# A minibinder for an archaeal YlbF family regulator

The target was a YlbF family regulator from Archaea.

Target sequence: MEMPLSEVIDRFVIVRLKMERIKTEDKKEEYKHYKKVIEDYKKQGFNIKQEWIDKLYETNRKIWDLEHDIRKGKEGLLGLEEVGRRAIQIREINKIRIAIKNEIVEATGSGFKDIKMNHASA

Starting binder: MEKITKEEVEELKKLAKTEKSKIIVAALFIFYGNGGYFFDDEEDKKNLQKAAQKAKRYIYENN

Here is the predicted structure of the unmutated complex.
Amino acid sequence: MEMPLSEVIDRFVIVRLKMERIKTEDKKEEYKHYKKVIEDYKKQGFNIKQEWIDKLYETNRKIWDLEHDIRKGKEGLLGLEEVGRRAIQIREINKIRIAIKNEIVEATGSGFKDIKMNHASA
Amino acid sequence: MEKITKEEVEELKKLAKTEKSKIIVAALFIFYGNGGYFFDDEEDKKNLQKAAQKAKRYIYENN
Repeated sequence: MEMPLSEVIDRFVIVRLKMERIKTEDKKEEYKHYKKVIEDYKKQGFNIKQEWIDKLYETNRKIWDLEHDIRKGKEGLLGLEEVGRRAIQIREINKIRIAIKNEIVEATGSGFKDIKMNHASA
Repeated sequence: MEKITKEEVEELKKLAKTEKSKIIVAALFIFYGNGGYFFDDEEDKKNLQKAAQKAKRYIYENN
């Protein structure tokens, strides 16, 4: 079994964020790929709520903004205590992200399995 | 550069006695939890490992 639908949506919003912030051709290609994956799930009959996409995007955007300077080697400018404070914030935001992903799993069950079964029936 | 392991993070948590040290140990969770999605650039990964080693050294030197 490959990736559950909750993971697909989470990766979609992450690659969207990467495309918007990094703006290279390989990130644009990655975004187009996941956008097509989302569209294919919709065509198979999955009700993918825009609310899920929006909430996951916003939580991932917050995490991205908190980590960006650390990722770019600027922890010396921030100081280790500020890095730790940001890590605590990221941990708390990840609780929200996990709750959204669990909502998607509950609403869709083993969504990826259901998609494969529906596709094979088609 | 050596990656910080889960076991090492748990040991560092036990060593961190001050509030500042406890906050700094939290920085180690950035690498532990987030390594796959945002950190696909090798330079970003190296930068995060450098930050983790600085946090590790701080805990040992100040506790």

All structures and binding effects here were computed, and only experiments could confirm them.

## Binder helices 2 and 3 along target residues 70–85

The first trial was Ile24Tyr + Leu48Tyr, and engagement with the target likely faded. Binder Ile24 had rested against target Leu80, and binder Leu48 against target Ile70 and Arg71. The variant could not be placed reliably, perhaps because aromatic rings were too bulky for these aliphatic sites.

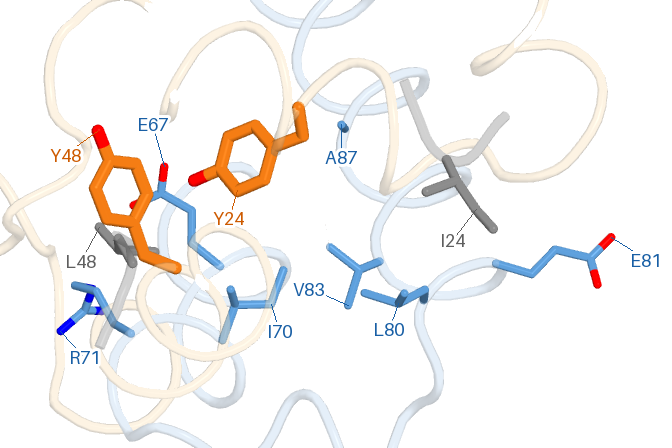
Ile24Tyr + Leu48Tyr laid onto the earlier pose near target Ile70, Arg71 and Leu80, with old side chains gray, new ones orange and target residues blue. Dashes in these pictures mark polar contacts in a single prediction; the text goes by what most predictions agree on, which may be fewer bonds.

Ile24Leu, by the model's reckoning, gave a weaker binder than the parent sequence. Its binding position was also uncertain. Leucine is as large and hydrophobic as isoleucine, so the fit against target Leu80 may have depended on where the side chain branched.

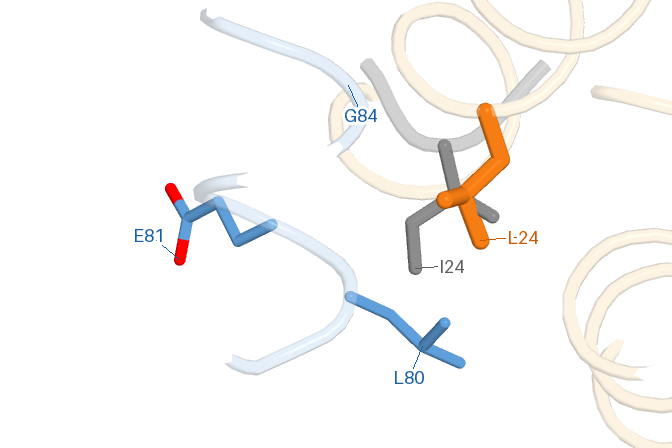
Ile24Leu beside target Leu80, Glu81 and Gly84.

For Ile23Met, the computed verdict was detrimental. Binder Ile23 had lain across target Glu81, Gly84 and Arg85, where glycine leaves a hollow in the helix surface. Methionine yielded no dependable pose, and its flexible chain may have filled that hollow less well.

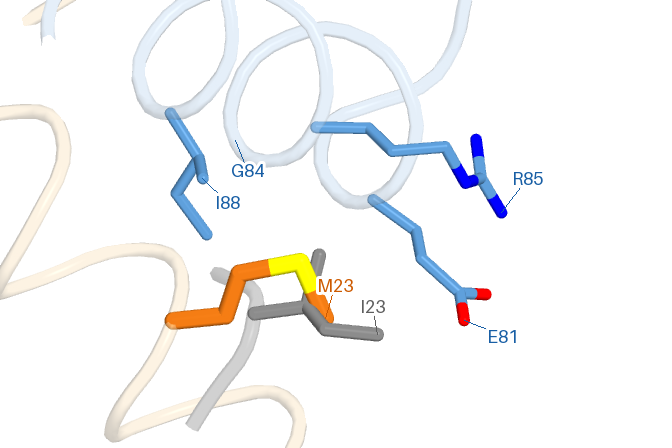
Ile23Met with target Glu81, Gly84, Arg85 and Ile88.

Ile23Trp + Ala51Arg presumably made the binder inferior to the parent sequence. The docking was unresolved. Arginine might have paired with target Glu75, which binder Ala51 had touched, but both mutations added considerable bulk where the chains already met.

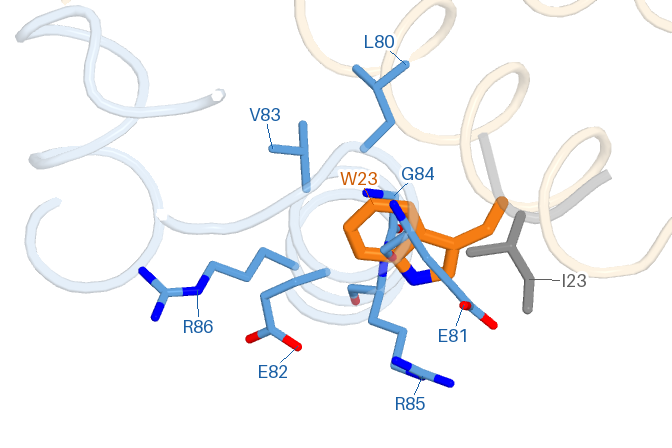
Ile23Trp, laid onto the earlier pose, against target Leu80 through Arg86.

## The target turn around Gly73

With Asp41Asn + Asn47Glu, predicted binding deteriorated, and no clear pose emerged. Binder Asp41 had only grazed target Lys72, whereas binder Asn47 had hydrogen-bonded to the backbone of target Arg71 and leaned on Gly73. Glutamate lacks asparagine's hydrogen-bond donor and would bring negative charge near target Glu75, although the two mutations were not separated.

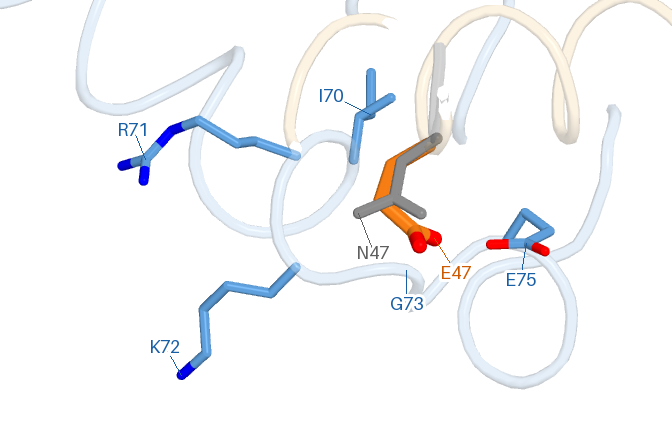
Asn47Glu beside target Arg71, Gly73 and Glu75.

The Lys50Arg variant's engagement with the target likely intensified greatly. Binder Lys50 had made no lasting contact, but arginine formed a salt bridge with target Glu75. The charge was unchanged, so the gain probably came from the longer reach and multiple donors of the guanidinium group. This variant became the parent sequence.

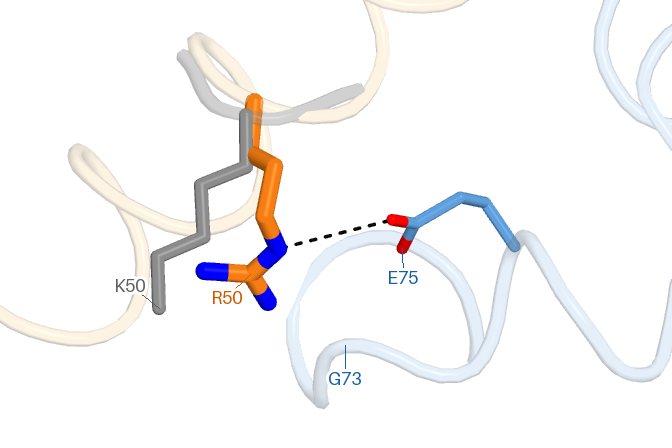
Lys50Arg with target Gly73 and Glu75.

## Both binder helices and their connecting loop

Ile23Tyr + Ala26Ile was reckoned by the model to bind far more weakly than the parent sequence. The binder's Ile23 had covered target Gly84 and its Ala26 had met target Ile88. Enlarging both on the same helical face may have pushed the helices apart, but there was no trustworthy pose to show it.

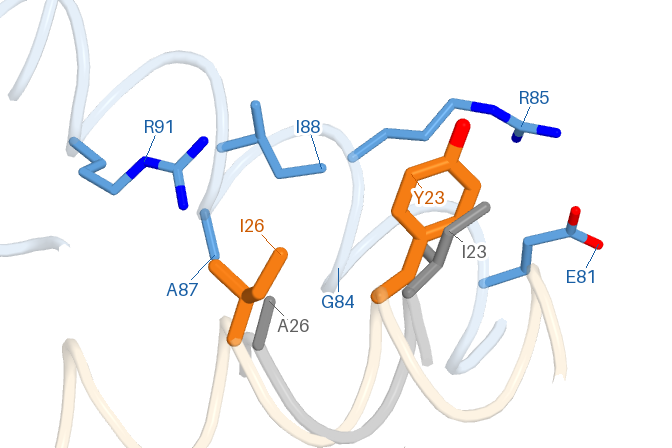
Ile23Tyr + Ala26Ile facing target Gly84, Ala87 and Ile88.

Lys20Phe + Asn47His drew a predicted verdict of strongly detrimental, with the binder's placement left in doubt. Binder Lys20 had only brushed target Glu81, though phenylalanine would remove any charge attraction there. Histidine can donate a hydrogen bond, but its ring may not have matched asparagine's geometry against the backbone of target Arg71.

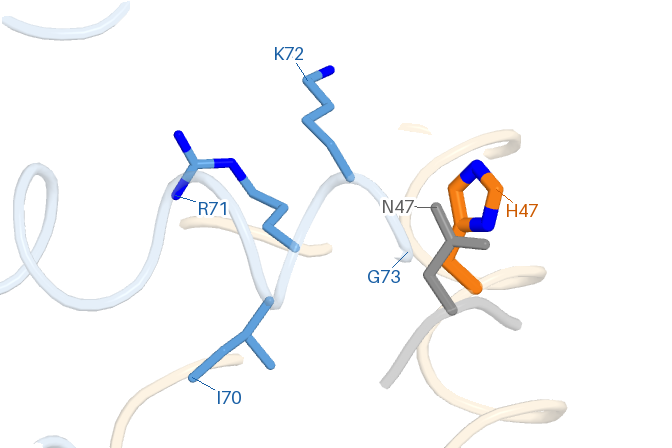
Asn47His beside target Ile70 through Gly73.

Tyr58Glu presumably left the binder far inferior to the parent sequence. Binder Tyr58 had covered target Leu80, and the variant found no convincing orientation. A carboxylate makes a poor partner for leucine, so losing that nonpolar cover was a plausible cause.

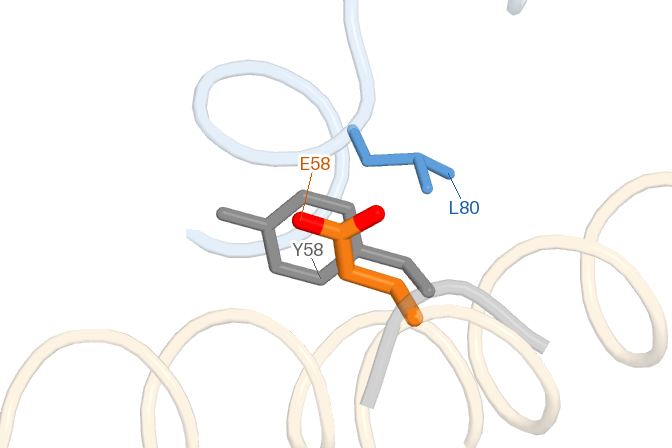
Tyr58Glu next to target Leu80.

With Ile23Ala, modelled binding deteriorated sharply, and the pose was indeterminate. Alanine was probably too short to fill the space over target Glu81, Gly84 and Arg85. Together with the methionine result, this suggested that binder position 23 needed both isoleucine's volume and its shape.

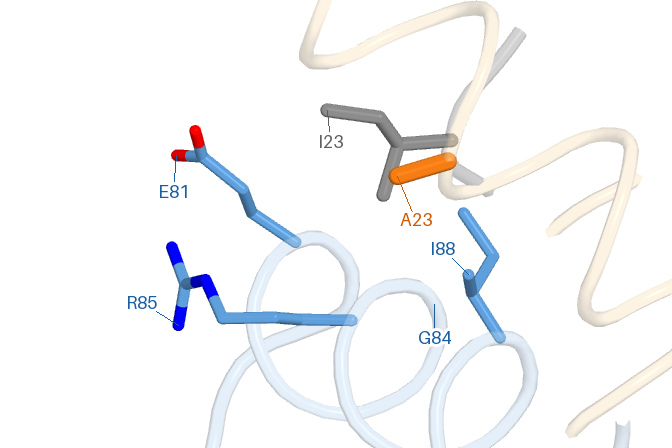
Ile23Ala opposite target Glu81, Gly84, Arg85 and Ile88.

For Gly33Val + Asn47Val, engagement likely faded severely, and the complex could not be modelled with confidence. Valine's side chain could not replace binder Asn47's hydrogen bond to target Arg71. Binder Gly33 had no stable contact, but a branched residue could have strained its loop, so either mutation might have been responsible.

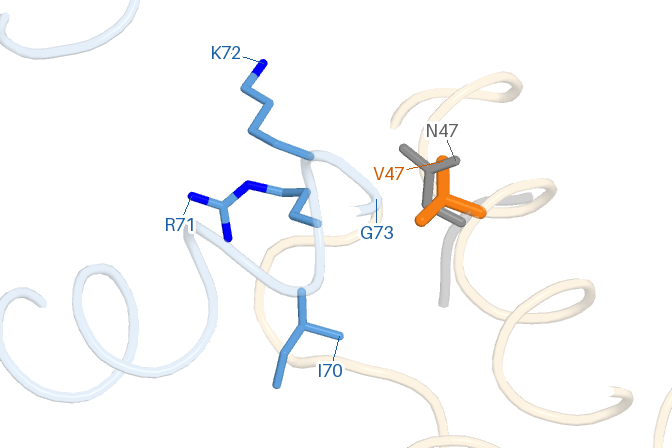
Asn47Val near target Arg71 and Gly73.

Tyr37Asp + Ala55Asp, by the model's estimate, made a much weaker binder than the parent sequence. Binder Tyr37 and Ala55 had only skimmed target Arg97 and Leu80, respectively. These marginal contacts did not explain so large a loss, and the variant had no reliable pose to examine.

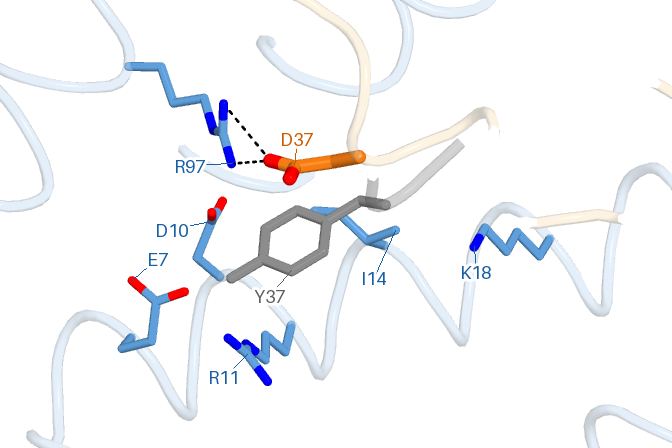
Tyr37Asp among target Asp10, Ile14, Lys18 and Arg97.

## Around target Ala87 and Arg91, and the binder loop

For Phe29Glu + Ile30Val, the computed verdict was beneficial. Binder position 29 traded packing on target Ala120 for a salt bridge with target Arg91, while the smaller Val30 stayed against target Ala87. The binder's Ile23 gained contact with target Ile88, its Phe31 with Ile90 and its Asp40 with Lys18, although its Phe39 lost its packing on Glu67 and Arg71. The charge pair and the resettled packing could both have helped, and both mutations were carried forward.

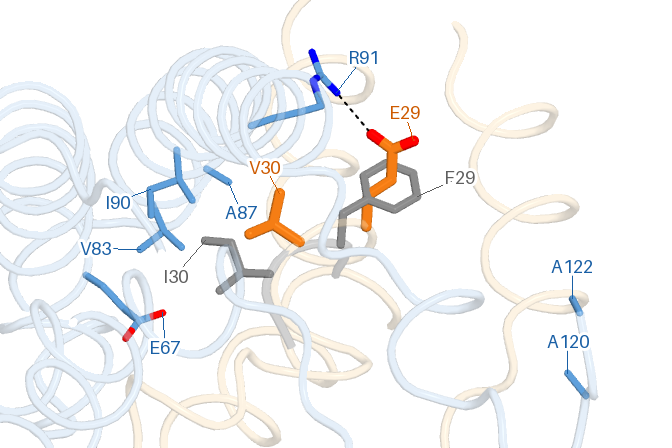
Phe29Glu + Ile30Val with target Ala87, Ile90, Arg91 and Ala120.

Ala27Gly + Gly35Ile was predicted to make the binder inferior to the new parent sequence. Binder Ala27 had nestled against target Val83, whereas glycine hardly reached target Gly84 and Ala87, and binder Ile35 only grazed target Glu67 and Ile90. The binder's Ile23, Ile24 and Leu48 also lost contact with target Ile88, Glu81 and Glu67, respectively. Glycine may have cost both a well-placed methyl group and helix stability.

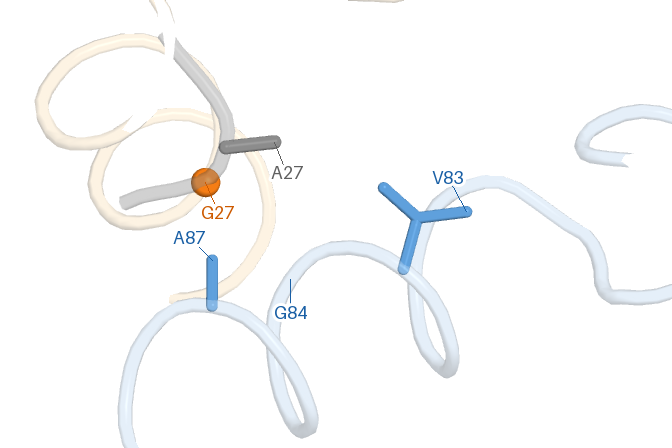
Ala27Gly facing target Val83, Gly84 and Ala87.

With Ala26Val + Phe39Tyr, predicted binding improved. Binder Ala26 had touched target Ile88, and valine extended this to Ala87 and Arg91. Binder position 39 went from brushing target Arg71 to having no persistent contact. Elsewhere, binder Lys20 settled onto target Glu81, and binder Asp40 lost its packing against target Lys18. Valine's fuller fit was the likelier explanation, though it was never tested alone. The pair joined the parent sequence.

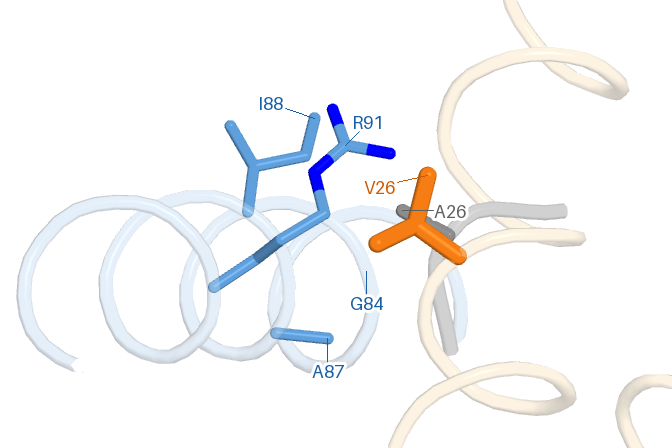
Ala26Val against target Ala87, Ile88 and Arg91.

The Tyr39Phe + Ala51Phe variant's engagement likely faded dramatically. Binder Phe39 now packed against target Glu67, Ile70 and Arg71, and binder Phe51 reached beyond target Glu75 to Leu80 and Val83. However, the binder's Ile23 lost target Arg85 and Ile88, and its Ile24 lost Glu81. Since earlier parents had carried Phe39, the ring at position 51 was the more likely culprit, perhaps wedging helix 2 away.

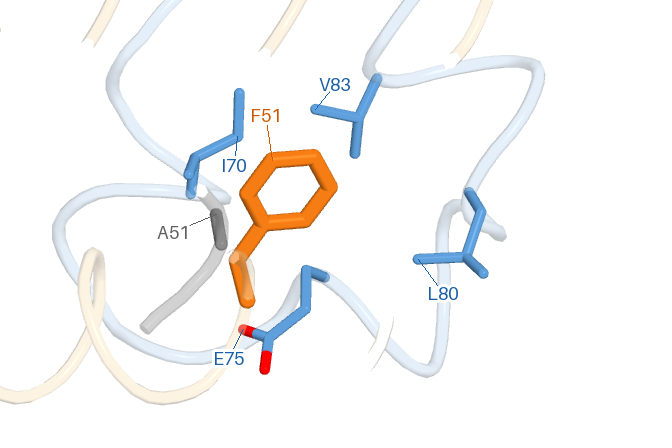
Ala51Phe among target Ile70, Glu75, Leu80 and Val83.

Gly35Ile alone was, by the model's reckoning, weaker than the parent sequence. Isoleucine reached target Asn94 where glycine had made no regular contact, so the contacts did not account for the loss. The binder loop may have needed glycine's backbone freedom, which could also have mattered in Ala27Gly + Gly35Ile.

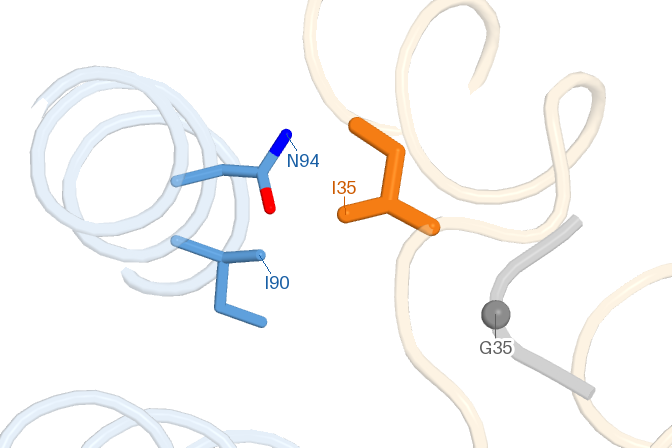
Gly35Ile near target Ile90 and Asn94.

Val26Tyr + Val30His received a computed verdict of heavily detrimental. Binder Tyr26 kept target Ile88 and Arg91 but lost Ala87. Binder His30 retained target Ala87, added Ile90 and hydrogen-bonded to Glu67. The binder's Tyr37 gained contacts with target Val15 and Glu30, and its Tyr39 a hydrogen bond to target Glu67, but its Ile23 left target Ile88 and its Phe31 left Ile90. The rings apparently disturbed the close helical packing more than the new bonds could repay.

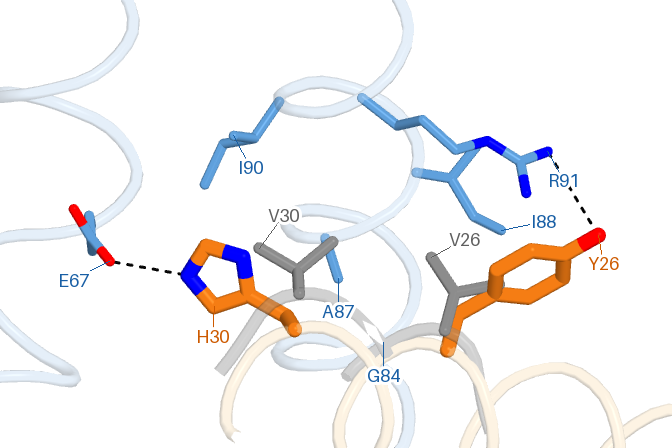
Val26Tyr + Val30His with target Glu67, Ala87, Ile88, Ile90 and Arg91.

## What this target wants from a binder

The best design carried Ala26Val + Phe29Glu + Ile30Val + Phe39Tyr + Lys50Arg. It had a confidently modelled interface and was predicted to bind far better than the starting binder.

Final binder: MEKITKEEVEELKKLAKTEKSKIIVVALEVFYGNGGYFYDDEEDKKNLQRAAQKAKRYIYENN

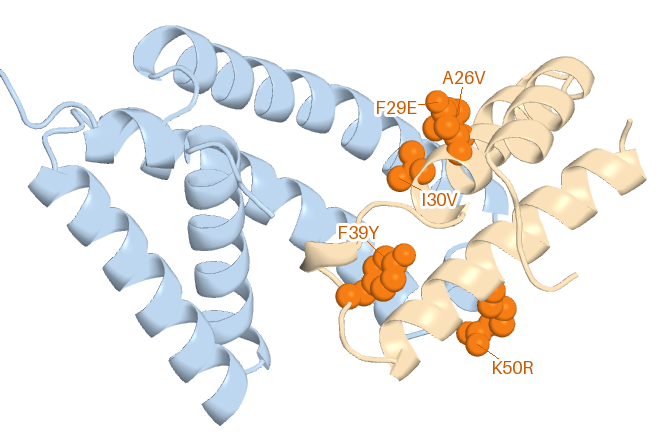
The final complex, with the target pale blue, the binder pale orange and the side chains that differ from the start as orange spheres.

The predictions favored compact hydrophobic side chains on binder helix 2, fitted against the target helix from Leu80 to Arg91: isoleucine at 23 and 24, valine at 26 and 30, and alanine at 27. On binder helix 3, they favored keeping Leu48 against target Ile70, a small residue at 51 and Tyr58 over target Leu80.

Around this core, the preferred polar residues were binder Arg50, which in the final model paired with target Glu75 and bonded to the Gly73 backbone, and binder Glu29 opposite target Arg91. Binder Asn47 also appeared worth keeping for its bond to the target backbone, although it was only ever replaced alongside another mutation.

Other modelled anchors were never mutated. The binder's Phe31 lay against target Ile70, Val83 and Ile90, and its Phe38 against target Ile14, Ile63 and Trp64. Salt bridges joined its Asp40 to target Lys18 and Lys27, its Asp44 to Arg71 and Lys72, and its Lys54 to Glu75.

The predictions argued against new aromatic rings in the closely packed core, negative charge near target Leu80, and a bulky replacement for binder Gly35. Added contacts did not pay when the packing of binder helix 2 loosened in exchange.